# Side-chain swaps in a minibinder against a bacterial nucleotidyltransferase domain protein

The target is a nucleotidyltransferase domain-containing protein from the bacterial candidate phyla, and the sequence used may cover just one domain.

Target sequence: MPSYKEIRERLTPLFDRRGEVIAAYLFGSAAGGHLHTESDVDIALLVDQEGYEKLDRAEPYGYKAGMIAELVRTLETDKVDLVLLHQAPPLLANEVISKGKLLFSRDEKARHEFEVSAKLRYLDTKPLREIKRRYLYERTKRGEFSKVKGAW

The binder is a helical miniprotein of 69 residues.

Starting binder: MEEFLREAMAKFNDDPEEMARYLYRNYQRERELLRRYAPDPEDLEDAERRFKREMRQALRYARERKARQ

A model of the two together, with the target as the first chain:
């Protein structure tokens, strides 16, 4: 599979001509330990919301399918995955911005504002995630062998 | 403009089955990412709703193309 530098170089012209794309990240491959151990190219996009909505309505197959098709053609592989950051929950968004590598930026101020917002949303959900993790750990530690019925 | 559109369309696979495969594969990956990083049932349900909407849009367009032929 192509390197980070090759991916960045191939995709920059595509993102340049796609005005709705504010920023793009490569993720997954940098984190290791993915459920997919194959060489998938995981791309995350920060897009202008109005631009996304107009294109999603205007494109025959919707925004996501159209963008995936362009990525597949440009990278010459169908092992491409796309995340739209405005649709990602806080944990996934934080994983992309903290562990990913920047591929493209059209507007650094908007990108930084998004990253701050995503980190704050991630931190706002942290107390609940800690409570859920602790509950599951305590059940396992006490030797309970069956899963909690209906909770998983 | 006309040449750009022609080149873009020639480079896309305007095959409804291919576009549906892209959407489905992407949804499978999204599910795996969410289970790993965001195991909240509501997030998984939201992803499924988005995928169903996207797939219905693609299939509706495919039917409309066939009806115009």
């Amino acid at each position: 599979m192509p390197s980070y530098k090759e991916i960045r170089e191939r995709l920059t012209p595509l993102f340049d001509r796609r005005g709705e794309v504010i920023a793009a990240y490569l993720f997954g491959s940098a984190a290791g330990g993915h459920l997919h151990t194959e060489s998938d190219v995981d791309i995350a996009l920060l897009v202008d919301q109005e631009g996304y909505e107009k294109l999603d309505r205007a494109e025959p197959y919707g925004y996501k399918a159209g963008m995936i098709a362009e990525l597949v053609r440009t990278l010459e592989t169908d092992k491409v995955d796309l995340v739209l950051l405005h649709q990602a929950p806080p944990l996934l968004a934080n994983e992309v911005i903290s562990k990913g590598k920047l591929l493209f930026s059209r507007d650094e101020k908007a990108r930084h504002e998004f990253e701050v917002s995503a980190k704050l949303r991630y931190l706002d959900t942290k107390p609940l995630r800690e409570i859920k993790r602790r509950y599951l750990y305590e059940r396992t530690k006490r030797g309970e062998f069956s899963k909690v019925k209906g909770a998983w | 403009m006309e040449e750009f559109l022609r080149e873009a369309m020639a480079k896309f696979n305007d095959d409804p089955e291919e576009m549906a495969r892209y959407l489905y594969r992407n949804y499978q990956r999204e599910r795996e990412l969410l289970r790993r990083y965001a195991p909240d049932p509501e997030d998984l349900e939201d992803a499924e709703r988005r995928f169903k909407r996207e797939m219905r849009q693609a299939l509706r367009y495919a039917r409309e193309r066939k009806a115009r032929q």

The site on the target includes a loop bearing Pro60 and Tyr61, a helical face running from Lys64 to Val72, and an acidic cluster of Asp40, Asp42 and Asp81. It continues across Gln87, Pro89, Leu91, Leu92 and Glu95. Both proteins have a Tyr61, so watch which is meant.

All structures and changes in binding described here come from computation, not from measurement. Each mutant is built on and compared with the template, the best design so far.

## Y61E

The binder's Tyr61, in helix 3, lies against the target's Pro60 and Tyr61. Swapping it for glutamate makes the modelled interaction much weaker, and the mutant cannot be placed reliably on the target. The starting design may depend on this ring-against-ring contact, which a charged side chain would imitate poorly.

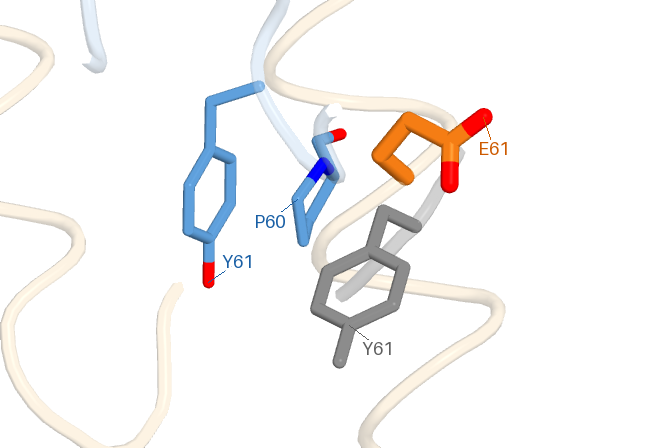
Y61E beside the target's Pro60 and Tyr61, with the old side chain gray, the new one orange and target residues blue. The close-ups each come from a single predicted structure, whose polar contacts are dashed; the discussion ignores those that don't recur across predictions.

## R36N

Arg36, in the binder's helix 2, has no lasting contact with the target. With asparagine there, the modelled interaction weakens sharply and no dependable complex emerges. Contacts do not explain this, though asparagine's poor fit in helices could contribute.

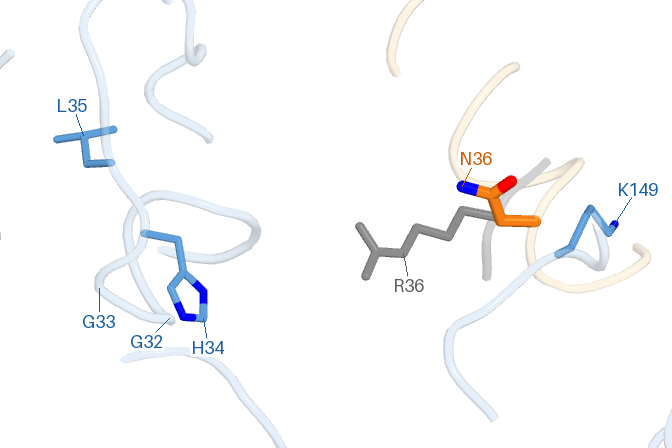
R36N with the target's Gly32, Gly33, His34, Leu35 and Lys149.

## R50K

The binder's Arg50, in helix 3, rests on and hydrogen-bonds to the target's Gln87, close to the like-charged Lys64. Lysine in its place gives a weaker modelled interaction. The binder moves, and Lys50 still touches Gln87, bonding to its backbone. Charge alone seems insufficient here, and arginine's broad, flat tip may fit better.

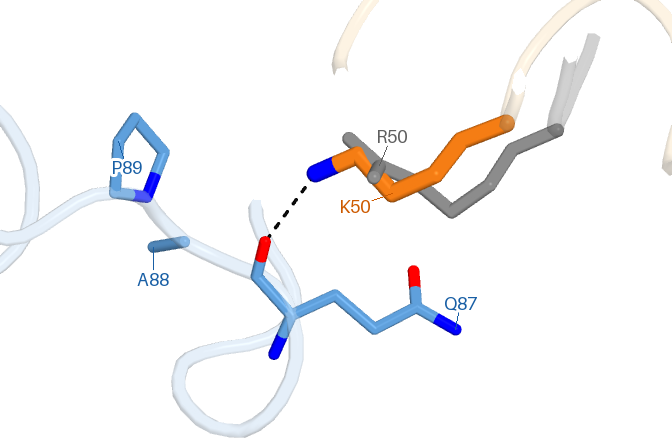
R50K with the target's Gln87, Ala88 and Pro89.

## D15E

Asp15, early in the binder's helix 2, only grazes the target's Tyr61. When it becomes glutamate, the modelled interaction gets stronger, and this mutant becomes the template. Glu15 makes the same faint contact, so the interface offers no clear explanation. Glutamate generally suits helices better than aspartate and may steady this one.

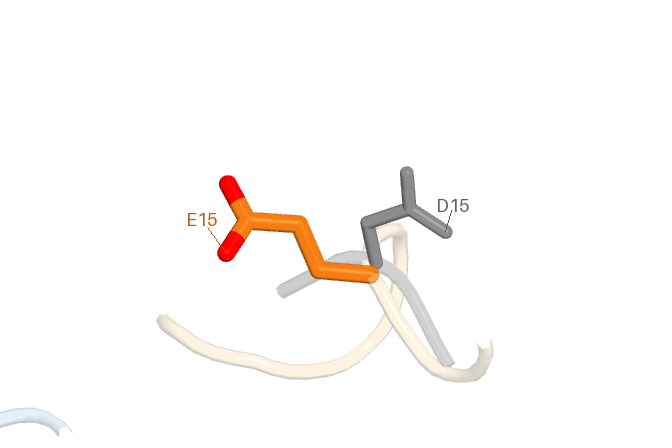
D15E, with no target residue near enough to be drawn.

## L5F and Q57Y

This mutant puts aromatic rings at two binder positions. Leu5, in helix 1, has no regular partner on the target, while Gln57, in helix 3, hydrogen-bonds to the backbone of the target's Asp56. The modelled interaction becomes far weaker, with no trustworthy binding arrangement. Either ring might crowd its surroundings, but their effects cannot be separated.

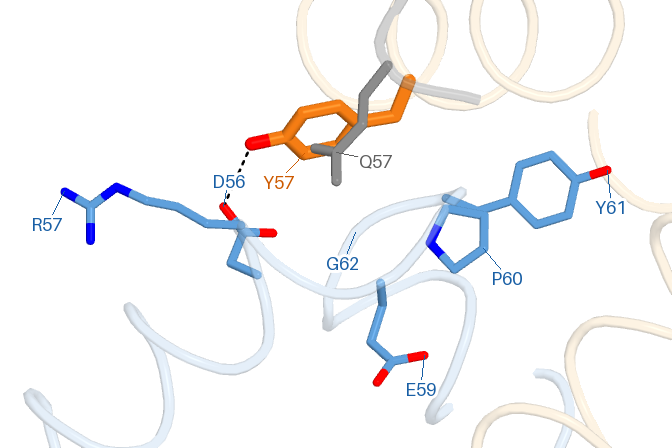
Q57Y with the target's Asp56, Arg57, Glu59, Pro60, Tyr61 and Gly62.

## N13Q

Asn13, in the loop before the binder's helix 2, brushes the target's Tyr61. Lengthening it to glutamine greatly weakens the modelled interaction and leaves the binder's placement uncertain. So light a contact hardly accounts for that. Asparagine readily adopts unusual backbone angles, which this turn may need.

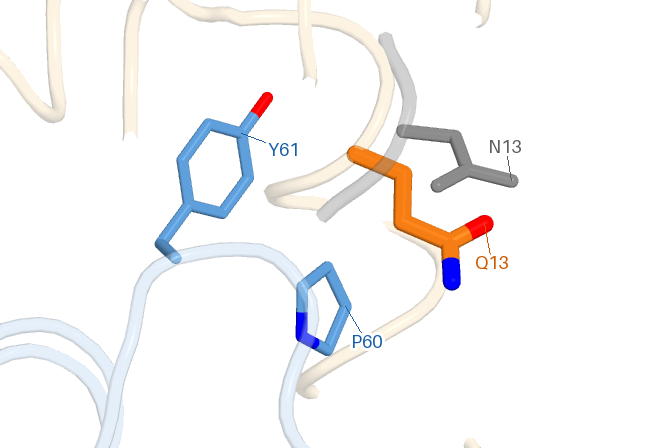
N13Q near the target's Pro60 and Tyr61.

## R25K and R50H

Two binder arginines change, to lysine and histidine respectively. In this template Arg25, in helix 2, hydrogen-bonds to the backbone of the target's Asp78, and Arg50 leans on Gln87. A much weaker modelled interaction results.

The binder repositions, with Lys25 forming salt bridges to the target's Asp40 and Asp81 and His50 staying against Gln87. The binder's Glu30 also pairs with the target's Lys64. New salt bridges evidently do not guarantee a better prediction. Losing Arg50 may contribute, as with R50K, but neither swap is tested alone.

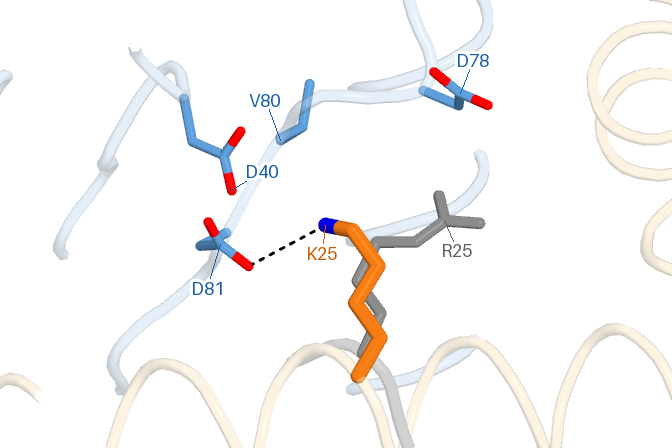
R25K with the target's Asp40, Asp78, Val80 and Asp81.

## R29M and R50F

The binder's Arg29, in helix 2, forms a salt bridge with the target's Asp42 and lies against Asp81. It becomes methionine, while Arg50, beside the target's Gln87, becomes phenylalanine. Together the swaps leave the modelled interaction far weaker and the complex poorly defined. Methionine cannot pair with an acid, and phenylalanine lacks arginine's hydrogen-bond donors, so either could be responsible.

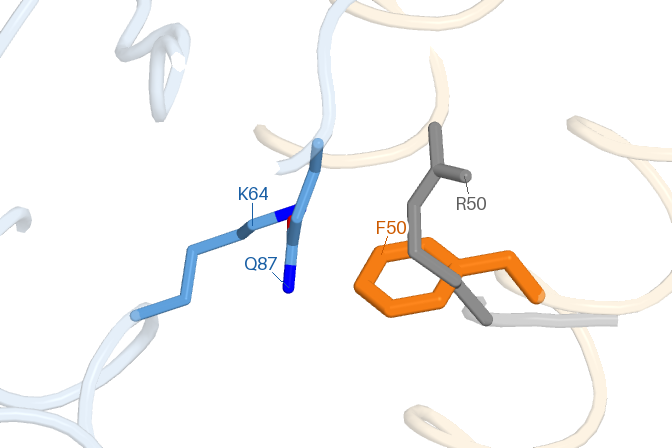
R50F, overlaid on the earlier design's pose, with the target's Lys64 and Gln87.

## P16M and Y37S

These swaps lie near opposite ends of the binder's helix 2. Pro16 touches the target's Tyr61, while Tyr37 covers Leu92 and Glu95 and hydrogen-bonds to the latter. With methionine at 16 and serine at 37, the modelled interaction gets weaker.

Met16 still meets the target's Tyr61. Ser37 keeps the bond to Glu95 but touches Leu91 instead of Leu92. Losing the ring's broad surface is a plausible cost, although Met16 may share the blame.

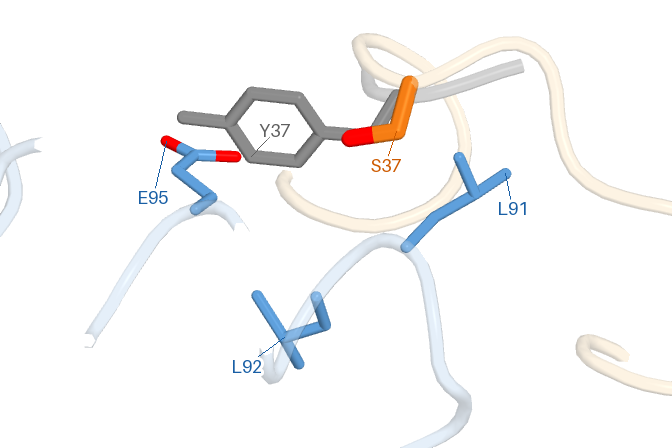
Y37S with the target's Leu91, Leu92 and Glu95.

## Y37Q

Here the binder's Tyr37, on the target's Leu92 and Glu95, is swapped alone for glutamine. The modelled interaction weakens. Gln37 touches Leu91 and hydrogen-bonds to the backbones of Leu91 and Leu92, giving up Glu95. Taken with the serine mutant, this suggests that polar contacts do not make up for the aromatic ring.

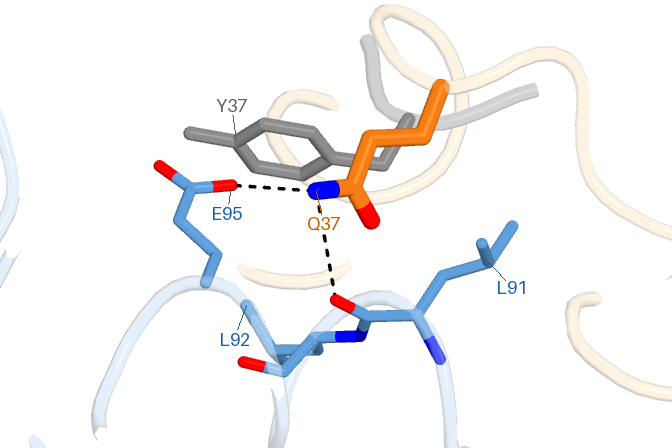
Y37Q with the target's Leu91, Leu92 and Glu95.

## M19V

Met19, in the binder's helix 2, nestles among the target's Tyr61, Ala65 and Ala69. Valine makes the modelled interaction much weaker, and no convincing docked position is found. The target's small alanines probably leave room that a long, flexible side chain can fill. Valine is hydrophobic too, but it is short and less comfortable in a helix.

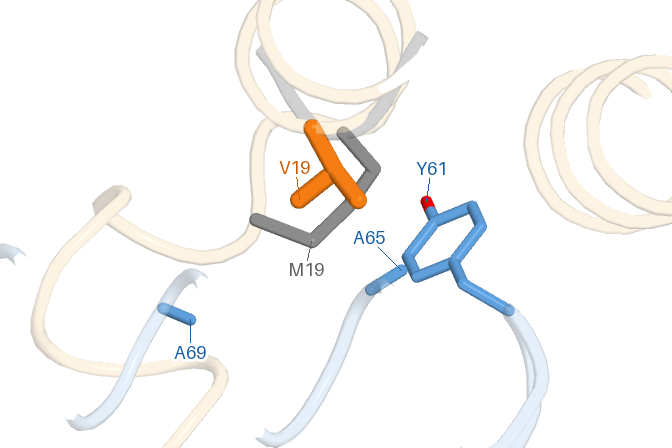
M19V with the target's Tyr61, Ala65 and Ala69.

## P16D and A58V

The binder's Pro16 sits against the target's Tyr61, which Ala58, in helix 3, scarcely reaches. With aspartate at 16 and valine at 58, the modelled interaction grows stronger. Both swaps join D15E in the template.

Asp16 touches the target's Tyr61 and hydrogen-bonds to it, while the larger Val58 presses against it. The binder settles differently, bringing its Gln57 onto the same tyrosine and taking its Tyr37 off the target's Leu92. Enclosing the tyrosine more fully probably explains the gain, though neither swap can be credited alone.

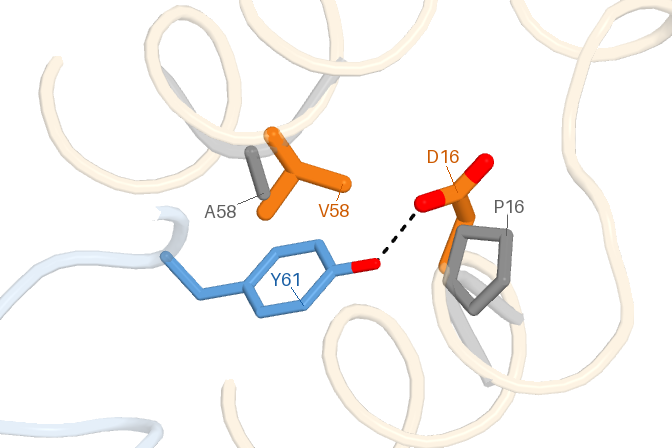
P16D and A58V around the target's Tyr61.

## Y22E and R50A

The binder's Tyr22, in helix 2, spans the target's Ile68, Ala69 and Val72, while Arg50 lies along Gln87 and bonds to its backbone. Swapping them for glutamate and alanine weakens the modelled interaction greatly.

In the displaced binder, Glu22 reaches only Ile68, Ala50 has no stable contact, and Gln57 leaves the target's Tyr61. A charge on a hydrophobic patch and the loss of the Gln87 contact are both likely costs.

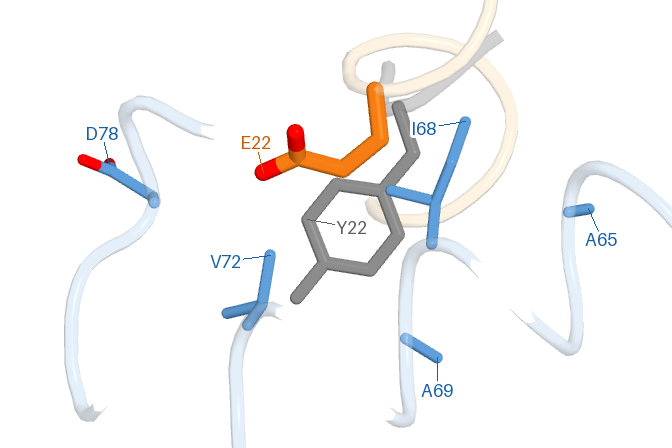
Y22E with the target's Ala65, Ile68, Ala69, Val72 and Asp78.

## Y61E on the current template

The binder's Tyr61, still against the target's Pro60 and Tyr61, again becomes glutamate. This time the modelled interaction is essentially unchanged, and the template stays. The binder adjusts its position, and Glu61 touches both target residues. Perhaps Asp16 and Val58 now hold that loop well enough to make the ring dispensable. A swap's effect can depend on the design that receives it.

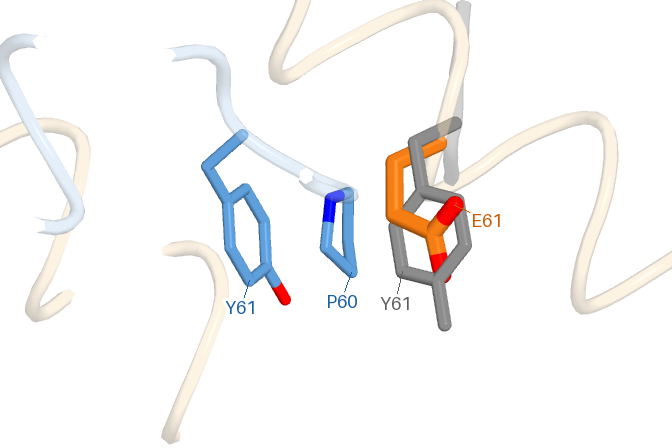
Y61E with the target's Pro60 and Tyr61.

## P39L

Pro39, in the loop between the binder's helices 2 and 3, makes no consistent target contact. Leucine leaves the modelled interaction about level, so it is not adopted.

Leu39 does reach the target's Leu91, Thr125, Leu128 and Arg129. As the binder moves, its Tyr37 regains the target's Leu92, and its Ala38 trades contact with Leu91 for a backbone hydrogen bond to Lys132. Losing proline's rigidity may offset the larger interface.

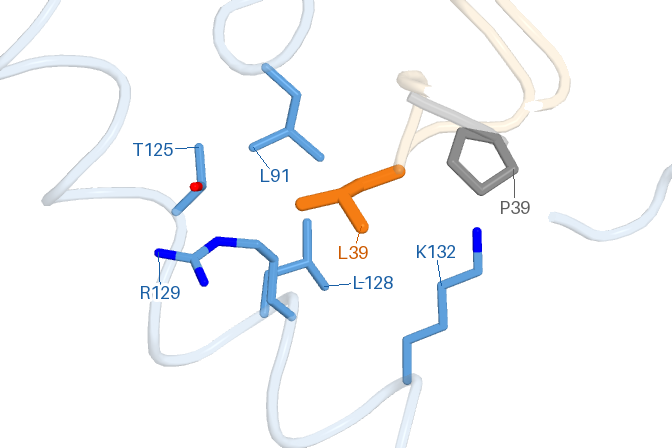
P39L, with the old binder overlaid on the new pose, beside the target's Leu91, Thr125, Leu128, Arg129 and Lys132.

## Y22M and L23W

The binder's Tyr22 covers the target's Ile68, Ala69 and Val72, and its neighbour Leu23 meets Lys64 and Ala65. With methionine and tryptophan in their places, the modelled interaction is far weaker and no reliable complex forms in the prediction. Both replacements are hydrophobic, so shape is the likelier problem. Methionine may cover too little, or tryptophan may be too bulky.

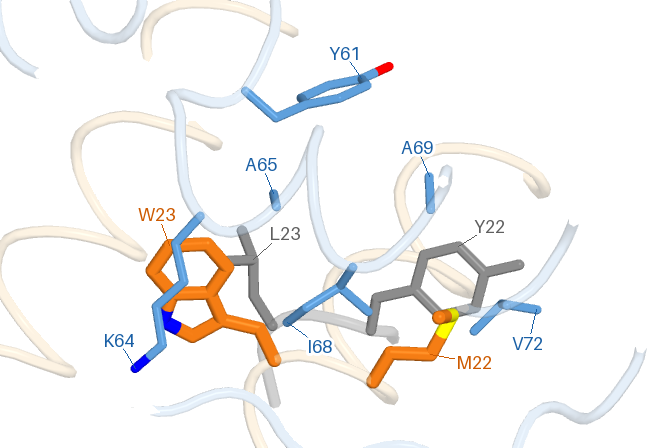
Y22M and L23W with the target's Tyr61, Lys64, Ala65, Ile68, Ala69 and Val72.

## L34I and E54N

Leu34, in the binder's helix 2, contacts the target's Pro89, and Glu54, in helix 3, forms a salt bridge with Lys64. Isoleucine and asparagine at these positions barely alter the modelled interaction, and the template is kept. Ile34 preserves the Pro89 contact, but Asn54 only skims Lys64. The salt bridge appears dispensable in this mutant, perhaps because exposed ion pairs compete with water.

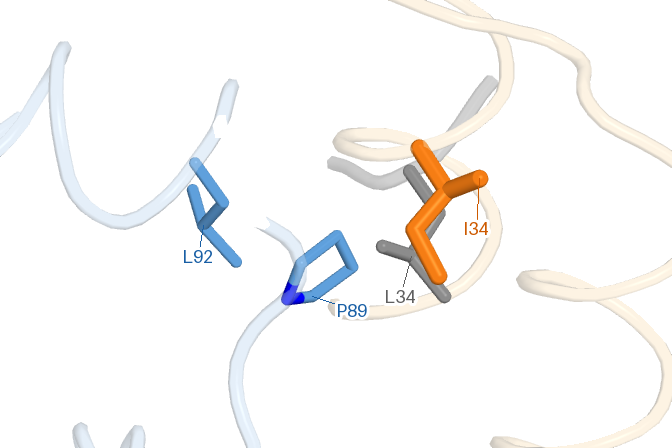
L34I with the target's Pro89 and Leu92.

## N26Q

Asn26, in the binder's helix 2, touches the target's Ile68 and hydrogen-bonds to the backbone of Leu82. Extending it to glutamine makes the modelled interaction much weaker. Gln26 keeps both contacts and also presses on Asp81 and Leu82, but the binder shifts. The longer side chain may hold its hydrogen bond only by pushing the helix out of its preferred position.

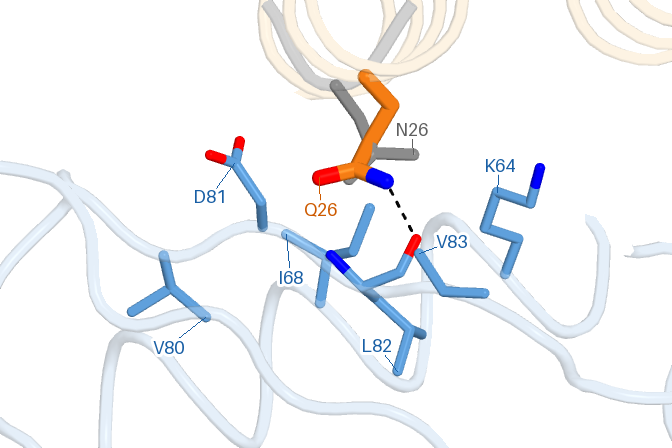
N26Q with the target's Lys64, Ile68, Val80, Asp81, Leu82 and Val83.

## The final design

The best design carries D15E, P16D and A58V. Its modelled interaction is much stronger than the starting binder's, and its interface is predicted with confidence.

Final binder: MEEFLREAMAKFNDEDEEMARYLYRNYQRERELLRRYAPDPEDLEDAERRFKREMRQVLRYARERKARQ

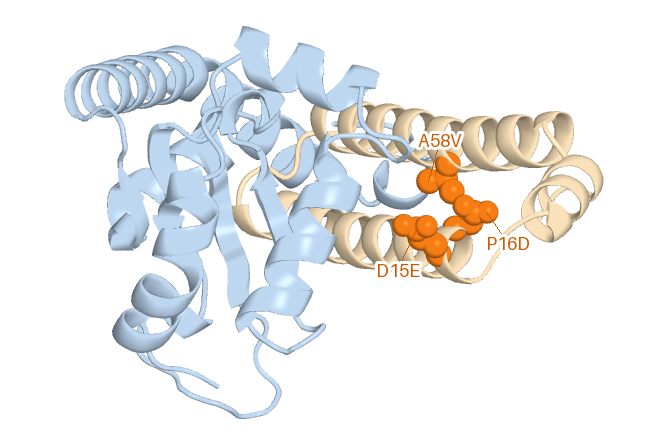
The final complex, with the target pale blue, the binder pale orange and the side chains that differ from the start as orange spheres.

## What this target wants

The predictions favor surrounding the target's Tyr61, with Asp16 as a hydrogen-bond partner, Val58 and Met19 as hydrophobic contacts, and Glu15 alongside. Met19 also reaches the target's helical face, where the binder's Tyr22 and Leu23 are worth keeping, although they were changed only in paired swaps.

Further along the binder, the predictions favor a short amide at 26 for the target's Leu82 backbone, tyrosine at 37 against Glu95, and arginine at 50 on Gln87. The binder's Arg25 and Arg29 complement the acidic cluster, though their individual worth is untested.

They argue against shortening Met19, lengthening Asn26, replacing Tyr37 with a smaller polar residue, or assuming that peripheral binder residues such as Asn13 and Arg36 are free to change. Positions 34, 39, 54 and, in the final design, 61 tolerate the swaps tried, but extra contacts alone do not ensure stronger predicted binding.